An exposed leucine on a helix lies at the heart of this site on a DinB family protein, with a tryptophan, several acidic side chains and glycine-rich loops around it. The binder is a nanobody, numbered sequentially along its chain rather than by an antibody scheme. All structures and effects on binding described here are computed predictions, with no laboratory measurement behind them.

Target sequence: MVAESGSGSGTGADDVVDPEKDLLNRYLRKARRELLGTLDGLSEEEVRRPVVRTGTNLLGLVKHVASVEIEYFGLVFGRPGPALPWMDDREETNADMWVPADVPRTDVLALQARSVVIAEATIAELPLDAVGLVPWWGDRGDVTLRQVLVHVIAEVARHAGHADVVRELLDGRAGHGDGNLAPLDDDAWAVHRARLADAATEAGRRWPGGPDSGGFDGSDESDGGAA

Starting nanobody: QVQLQESGGGLVQPGGSLRLSCAASGFISSNSILSWVRQAPGEGREWVSSIIVRNGRTFYAKSVKGRFTIARDNVKNTLYLLMDSLKSDDTAVYYCAKYEFSGFKRTDSWGQGTQVTVSS

Co-folded model of the target and the binder:
């Protein structure tokens, strides 16, 4: 008898009842881990530091993603979550994208942990065909849990990618990509970047500006629910 | 702004039944989610049940599923909670809540609450 020598994970990674749901949930967990990992080893100032024009920052991204998960896995399926004061209609734009100085990182991480509990409960308890409502999607707002899972995976993964670049700007670590980086030292990376800069300058010289900076009518209504 | 007023609470024996009502004054948009939320003495608020206005889908907390029924009367603009097989653990102030979205932002409205007491 060839026993299943522990090859079936004891963590519930292989839900025989619904392998599609298990697959989707594994990708969501992966995206969360990649985002959260970008905070490792950074100070309270570094996790909040604005290094790009829009002010996108690591701790703000964690707060934003936690808020997104609470709403999409909570109220979308009729399950109100914790109060999110920065989501009140009367709050300033982008209140969900940054963390005030008097709120410690541990409070944001606790919110994120609570968002996972809410999401995992909804995913476990409802079938993929369960119907909810995303009110800010207008007429397309009648959604299934399957659709919400795909949407939230894409959202969290995109923000993890933003976080990776922000992390690299802060201290040179490439976040998710650290294990996939070419094994170059700092001098070799500098030579590489200089070569890239030269190519960019030459390409700009060869093909000076496009006459039409937009490729379409300029209206973009995709993913209007995120900050 | 919609105002919400609960009624129908009272004292009931274990195993008994009650029907709570929540009268809404004013328009409730199809983008609203209506809920019952309860608070036992010394506890935080606990979600009980919800109905999505646009599609009529209902949701229940594990602790009440199979015993409680949420329903809405479109004509009377009233939300109901039909509670059967009541237990002492159901003793709480029951609040009606409305969650209405404007984009990703939302406005929450709450009633004043109605007391339900299940005495053993």
């Amino acid at each position: 008898m060839v026993a299943e020598s522990g090859s079936g994970s004891g963590t519930g990674a292989d839900d025989v009842v619904d392998p599609e749901k298990d697959l989707l949930n594994r990708y969501l967990r992966k995206a969360r881990r990649e985002l959260l990992g970008t905070l490792d080893g950074l100070s309270e100032e570094e996790v909040r530091r604005p290094v790009v024009r829009t002010g996108t920052n690591l701790l703000g991204l964690v707060k934003h993603v936690a808020s997104v998960e609470i709403e999409y896995f909570g109220l979308v399926f009729g399950r109100p979550g914790p109060a999110l004061p920065w989501m009140d209609d009367r709050e300033e734009t982008n209140a969900d994208m940054w963390v005030p100085a008097d709120v410690p990182r541990t409070d944001v991480l606790a919110l994120q942990a609570r968002s996972v509990v809410i999401a995992e409960a909804t995913i476990a308890e409802l079938p993929l065909d369960a119907v909810g409502l995303v009110p800010w999607w207008g007429d397309r707002g009648d959604v299934t849990l399957r659709q919400v899972l795909v949407h939230v995976i894409a959202e969290v993964a995109r923000h993890a990618g933003h976080a990776d670049v922000v992390r690299e700007l802060l201290d040179g670590r490439a976040g998710h990509g650290d294990g996939n980086l070419a094994p170059l030292d700092d001098d070799a990376w500098a030579v590489h970047r200089a070569r890239l800069a030269d190519a960019a300058t030459e390409a700009g010289r060869r093909w000076p500006g496009g006459p039409d900076s937009g490729g379409f009518d300029g209206s973009d209504e995709s993913d209007g629910g995120a900050a | 702004q919609v105002q919400l007023q609960e009624s129908g609470g009272g004292l009931v024996q274990p195993g008994g039944s009650l029907r709570l009502s929540c009268a809404a004054s004013g328009f409730i948009s199809s983008n609203s989610i209506l809920s019952w939320v309860r608070q036992a003495p010394g506890e935080g608020r606990e979600w009980v049940s919800s109905i999505i206005v646009r599609n009529g889908r209902t949701f229940y907390a594990k602790s009440v599923k199979g015993r409680f029924t949420i329903a809405r009367d479109n004509v009377k603009n009233t939300l109901y909670l039909l509670m059967d097989s009541l237990k002492s653990d159901d003793t709480a102030v029951y609040y009606c809540a409305k969650y209405e979205f404007s984009g990703f932002k939302r406005t929450d409205s709450w009633g004043q609450g109605t007391q339900v007491t299940v005495s053993s």

The nanobody's CDR3 covers target Leu75 and Trp136, while CDR2 lies along target Val131 to Leu133 and reaches Asp142. Binder Trp47 and Ser50 hydrogen bond to the backbone of target Gly78. Each trial modifies the reference, the best design so far, and is compared with it.

Trial 1, p.Arg54Lys, ranks far worse. In the reference, this CDR2 arginine rests against target Leu133, hydrogen bonds to the Gly138 backbone and forms a salt bridge with Asp142. With lysine, the nanobody cannot be placed reliably. Charge alone seems insufficient, perhaps because a single amine cannot span partners as the broad guanidinium group does.

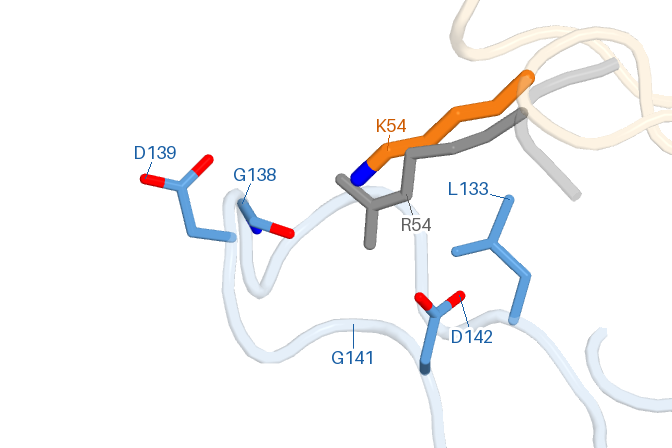
The p.Arg54Lys site, with the old side chain gray, the new one orange, and target Leu133, Gly138 and Asp142 among the residues in blue. These views use one predicted model apiece and draw its polar contacts as dashes; the discussion ignores those that don't recur across predictions.

Trial 2, p.Asn31Gln, is far inferior by the score. The CDR1 asparagine touches target Pro135, and lengthening it by one methylene leaves no dependable binding geometry. That modest contact does not explain so large a loss.

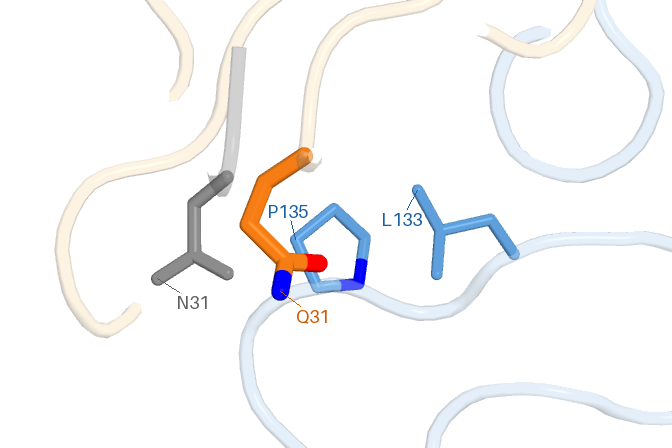
The p.Asn31Gln substitution beside target Leu133 and Pro135.

Trial 3 combines p.Gly103Met/p.Arg106Tyr and ranks far worse. In CDR3, Gly103 only grazes target Trp136, whereas Arg106 forms a salt bridge with target Glu71, lies against Leu75 and shares a backbone hydrogen bond with Met87. The variant's placement is uncertain. Added bulk at 103, lost charge at 106, or both could be responsible.

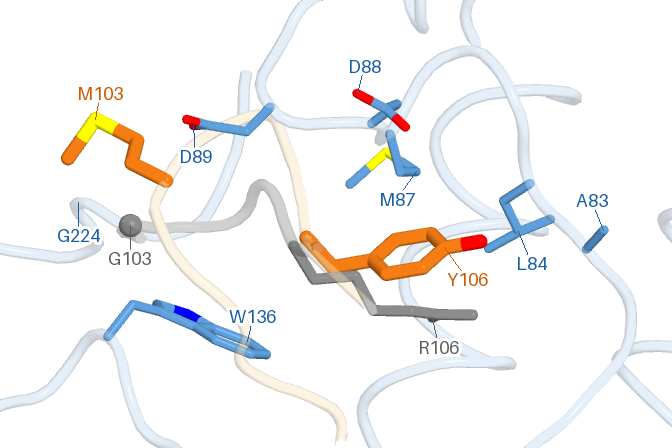
The p.Gly103Met/p.Arg106Tyr variant on the reference pose, near target Met87, Asp88 and Trp136.

In trial 4, p.Arg106Lys alone is far inferior by the score. Lysine keeps the charge that faces target Glu71, yet no trustworthy complex emerges. Arginine's reach and flat end group may suit the space by target Glu71 and Leu75 better.

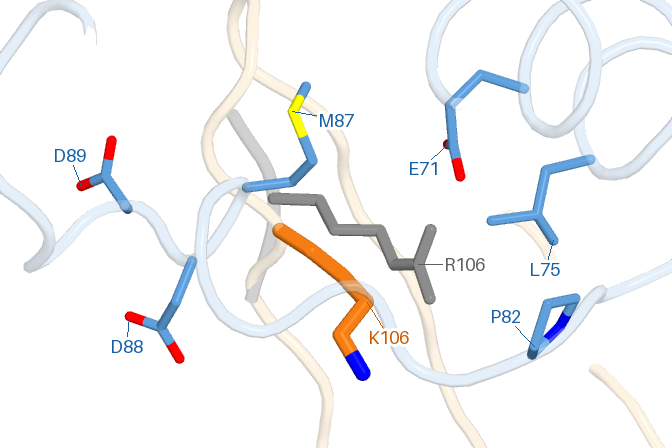
The p.Arg106Lys variant on the reference pose, with target Glu71, Leu75 and Met87.

Trial 5, p.Phe101Tyr, ranks far better and becomes the reference. The CDR3 ring keeps its contacts with target Leu75, Pro135 and Trp136, and the added hydroxyl hydrogen bonds to Glu71. The gain plausibly comes from reaching a polar partner at the edge of a hydrophobic patch without sacrificing packing.

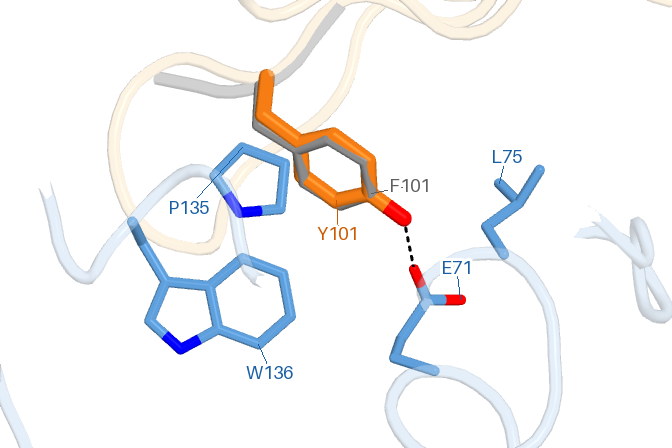
The p.Phe101Tyr substitution among target Glu71, Leu75, Pro135 and Trp136.

With p.Arg106Leu, trial 6 ranks far worse. Leucine could in principle lie against target Leu75, but it cannot pair with Glu71, and the model finds no convincing arrangement. Hydrophobicity alone appears no more able to replace this arginine than charge alone.

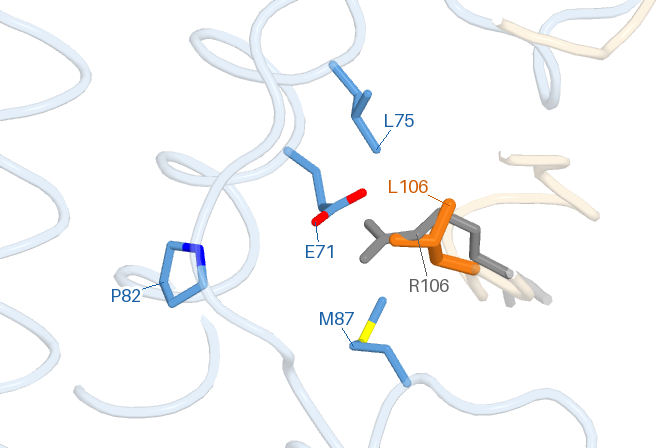
The p.Arg106Leu variant on the reference pose, beside target Glu71, Leu75 and Met87.

Trial 7, p.Tyr101Ile/p.Phe104Val, is far inferior by the score. Both binder rings touch target Trp136 in the reference, and Phe104 also meets target Val68, Glu71 and Met87. The variant has no reliable pose. Smaller, branched side chains probably cover this surface poorly, although the two effects cannot be separated.

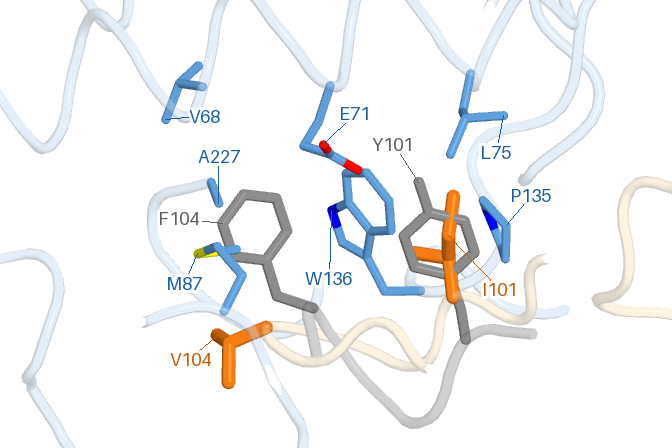
The p.Tyr101Ile/p.Phe104Val variant on the reference pose, with target Val68, Glu71, Leu75, Met87 and Trp136.

In trial 8, p.Phe104Tyr is superior by the score and is carried forward. Of the phenylalanine's partners, tyrosine retains only target Trp136. Elsewhere, binder Asn55 gains a hydrogen bond to the target Gly132 backbone, while binder Tyr101 loses its bond to target Glu71. Binder Lys62 and Lys105 also lose their packing against target Glu125 and Met87, respectively. The interface seems to resettle, but these changes do not readily explain the improvement.

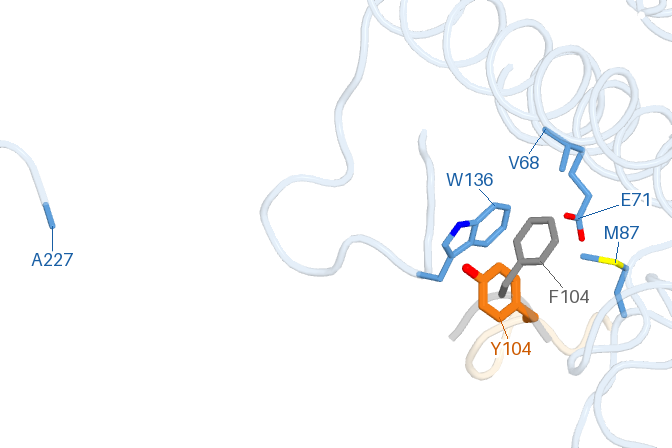
The p.Phe104Tyr substitution with target Val68, Glu71, Met87 and Trp136.

Trial 9, p.Phe59Leu/p.Ser102Asp, ranks far worse. Phe59 in CDR2 covers target Phe77, Gly78 and Leu126, whereas Ser102 in CDR3 has no persistent partner. The variant cannot be positioned with confidence. Leucine may fill the ring's space poorly, or aspartate may be unwelcome near an acidic target.

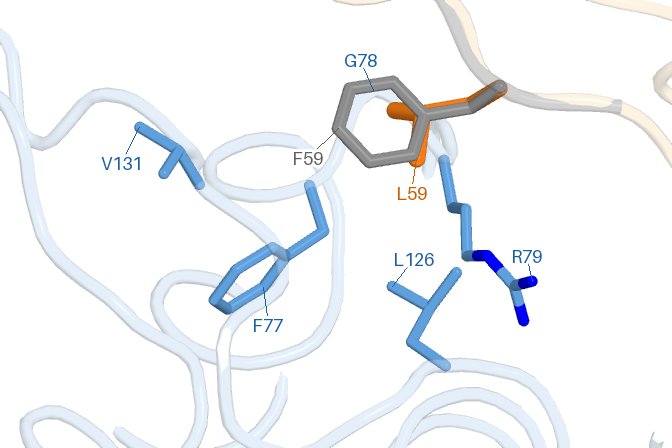
The p.Phe59Leu substitution on the reference pose, near target Phe77, Gly78 and Leu126.

For trial 10, p.Lys105Leu gives a design far inferior by the score. The CDR3 lysine lies against target Asp88, and with leucine no clear binding mode remains. Even without a salt bridge, a flexible, positive side chain probably suits this acidic stretch better than a nonpolar one.

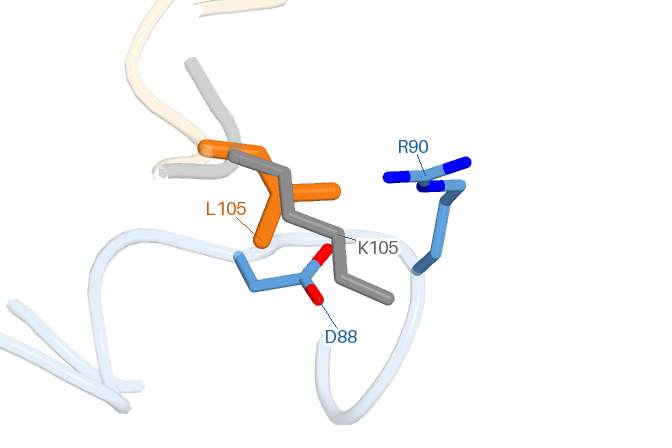
The p.Lys105Leu variant on the reference pose, beside target Asp88 and Arg90.

Trial 11, p.Arg57Asn/p.Arg106Thr, ranks worse. Binder position 57 trades packing against target Val131 for a hydrogen bond to its backbone, and binder Asn55 loses its bond to target Gly132. Thr106 preserves the contact with target Leu75, the only one Arg106 makes in this reference. That reduced role might explain why the penalty is milder than in earlier trials at 106, but neither substitution is tested alone.

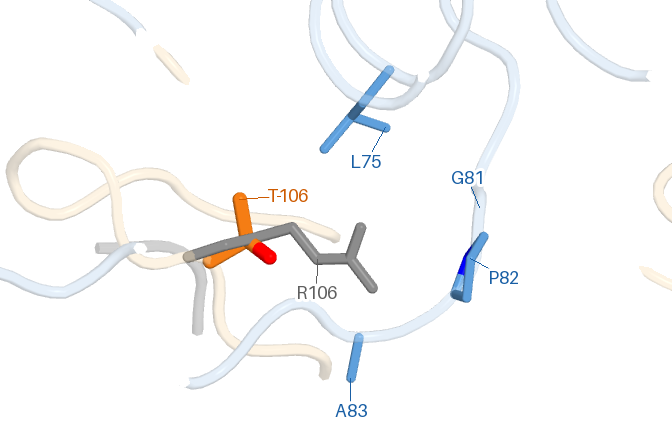
The p.Arg106Thr substitution with target Leu75, Gly81, Pro82 and Ala83.

Trial 12, p.Tyr99Arg, is far inferior by the score. This CDR3 tyrosine rests on target Leu75 and Pro80, and the arginine variant yields no credible complex. These nonpolar partners presumably offer little compensation for burying a charge.

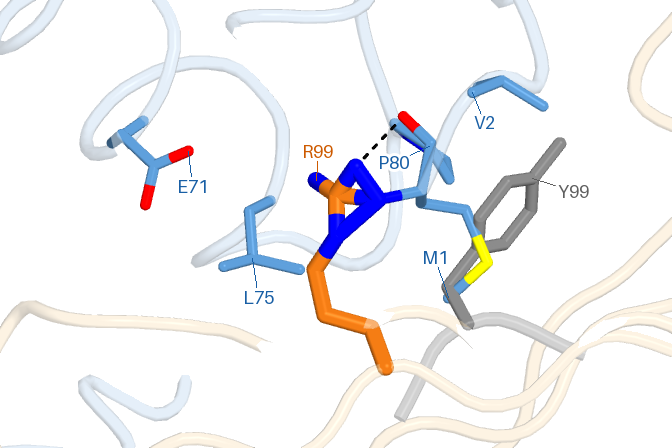
The p.Tyr99Arg substitution near target Glu71, Leu75 and Pro80.

In trial 13, p.Asn55Pro/p.Gly103Ala ranks far worse. In the reference, binder Asn55 hydrogen bonds to target Asp142 and the Gly132 backbone, while binder Gly103 brushes target Trp136. The variant docks differently, and neither new residue holds a steady contact. Proline lacks asparagine's hydrogen bond donors, and both substitutions restrict the backbone, so either could disturb its loop.

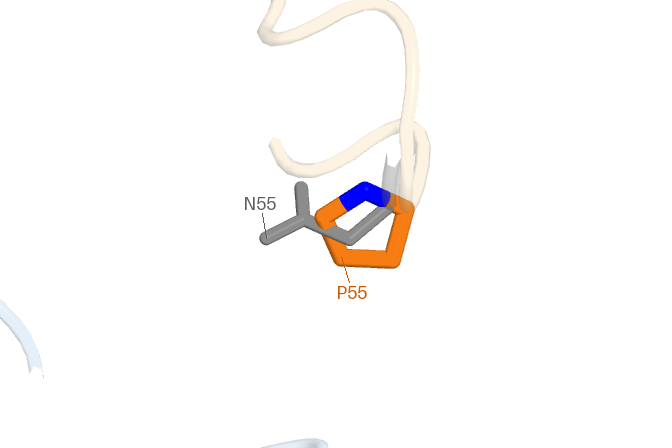
The p.Asn55Pro site, with the reference laid onto the variant's pose and no target residue near enough to draw.

Trial 14, p.Arg54Asn, is far inferior by the score. The nanobody adopts another pose, in which residue 54 leaves target Leu133, Gly138 and Asp142 and merely skims Pro80 and Gly81. Together with the lysine result, this suggests that the position needs arginine's combination of length, charge and hydrogen bond donors.

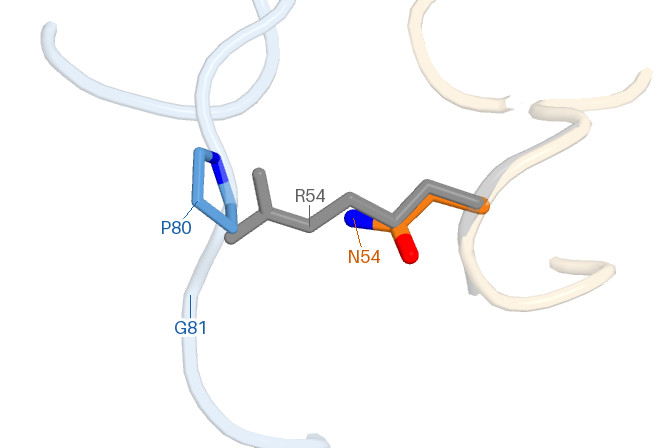
The p.Arg54Asn site near target Pro80 and Gly81, with the reference laid onto the variant's pose.

Trial 15, p.Arg57Ser/p.Ser102Asn, ranks better, and both substitutions are kept. Binder Ser57 hydrogen bonds to the backbone of target Val131, where arginine only packed, while binder position 102 remains without a steady partner. The new bond may help, but Asn57 also bonds there in a design that ranks worse, and an indirect effect of Asn102 cannot be excluded.

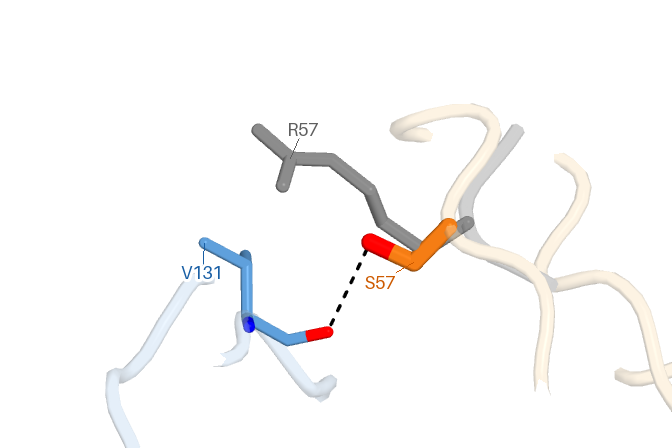
The p.Arg57Ser substitution beside target Val131.

The best design overall carries p.Arg57Ser/p.Phe101Tyr/p.Ser102Asn/p.Phe104Tyr. It ranks far better than the start, and its interface is predicted with confidence.

Final nanobody: QVQLQESGGGLVQPGGSLRLSCAASGFISSNSILSWVRQAPGEGREWVSSIIVRNGSTFYAKSVKGRFTIARDNVKNTLYLLMDSLKSDDTAVYYCAKYEYNGYKRTDSWGQGTQVTVSS

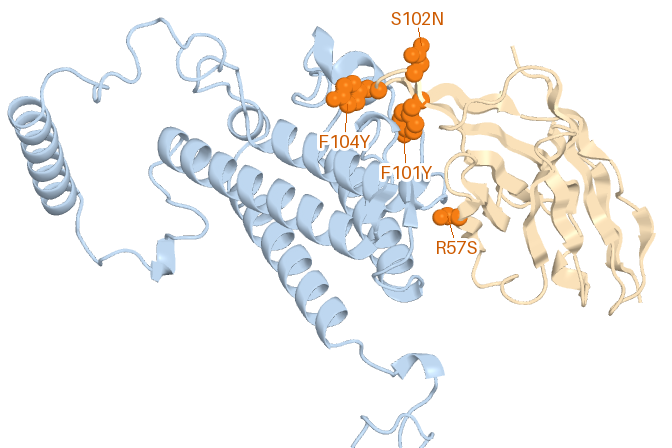
The whole final complex, with the target pale blue, the binder pale orange and side chains that differ from the start as orange spheres.

For this target, the predictions favor an aromatic CDR3: Tyr99 over target Leu75 and Pro80, Tyr101 over Leu75, Pro135 and Trp136, and Tyr104 against Trp136, Arg90 and Glu91. Beside these rings, they favor binder Lys105 and Arg106 near target Asp88. In CDR2, they favor Arg54 and Asn55 directed at target Asp142, and accommodate a small polar residue at 57 by the target Val131 backbone. Binder Trp47, Ser50 and Phe59 surround target Gly78, though none is varied alone. The changes to avoid, for predicted binding, are replacing the rings with aliphatic or charged side chains, making 105 or 106 hydrophobic, and seemingly conservative swaps such as lysine at 54 or 106 and glutamine at 31.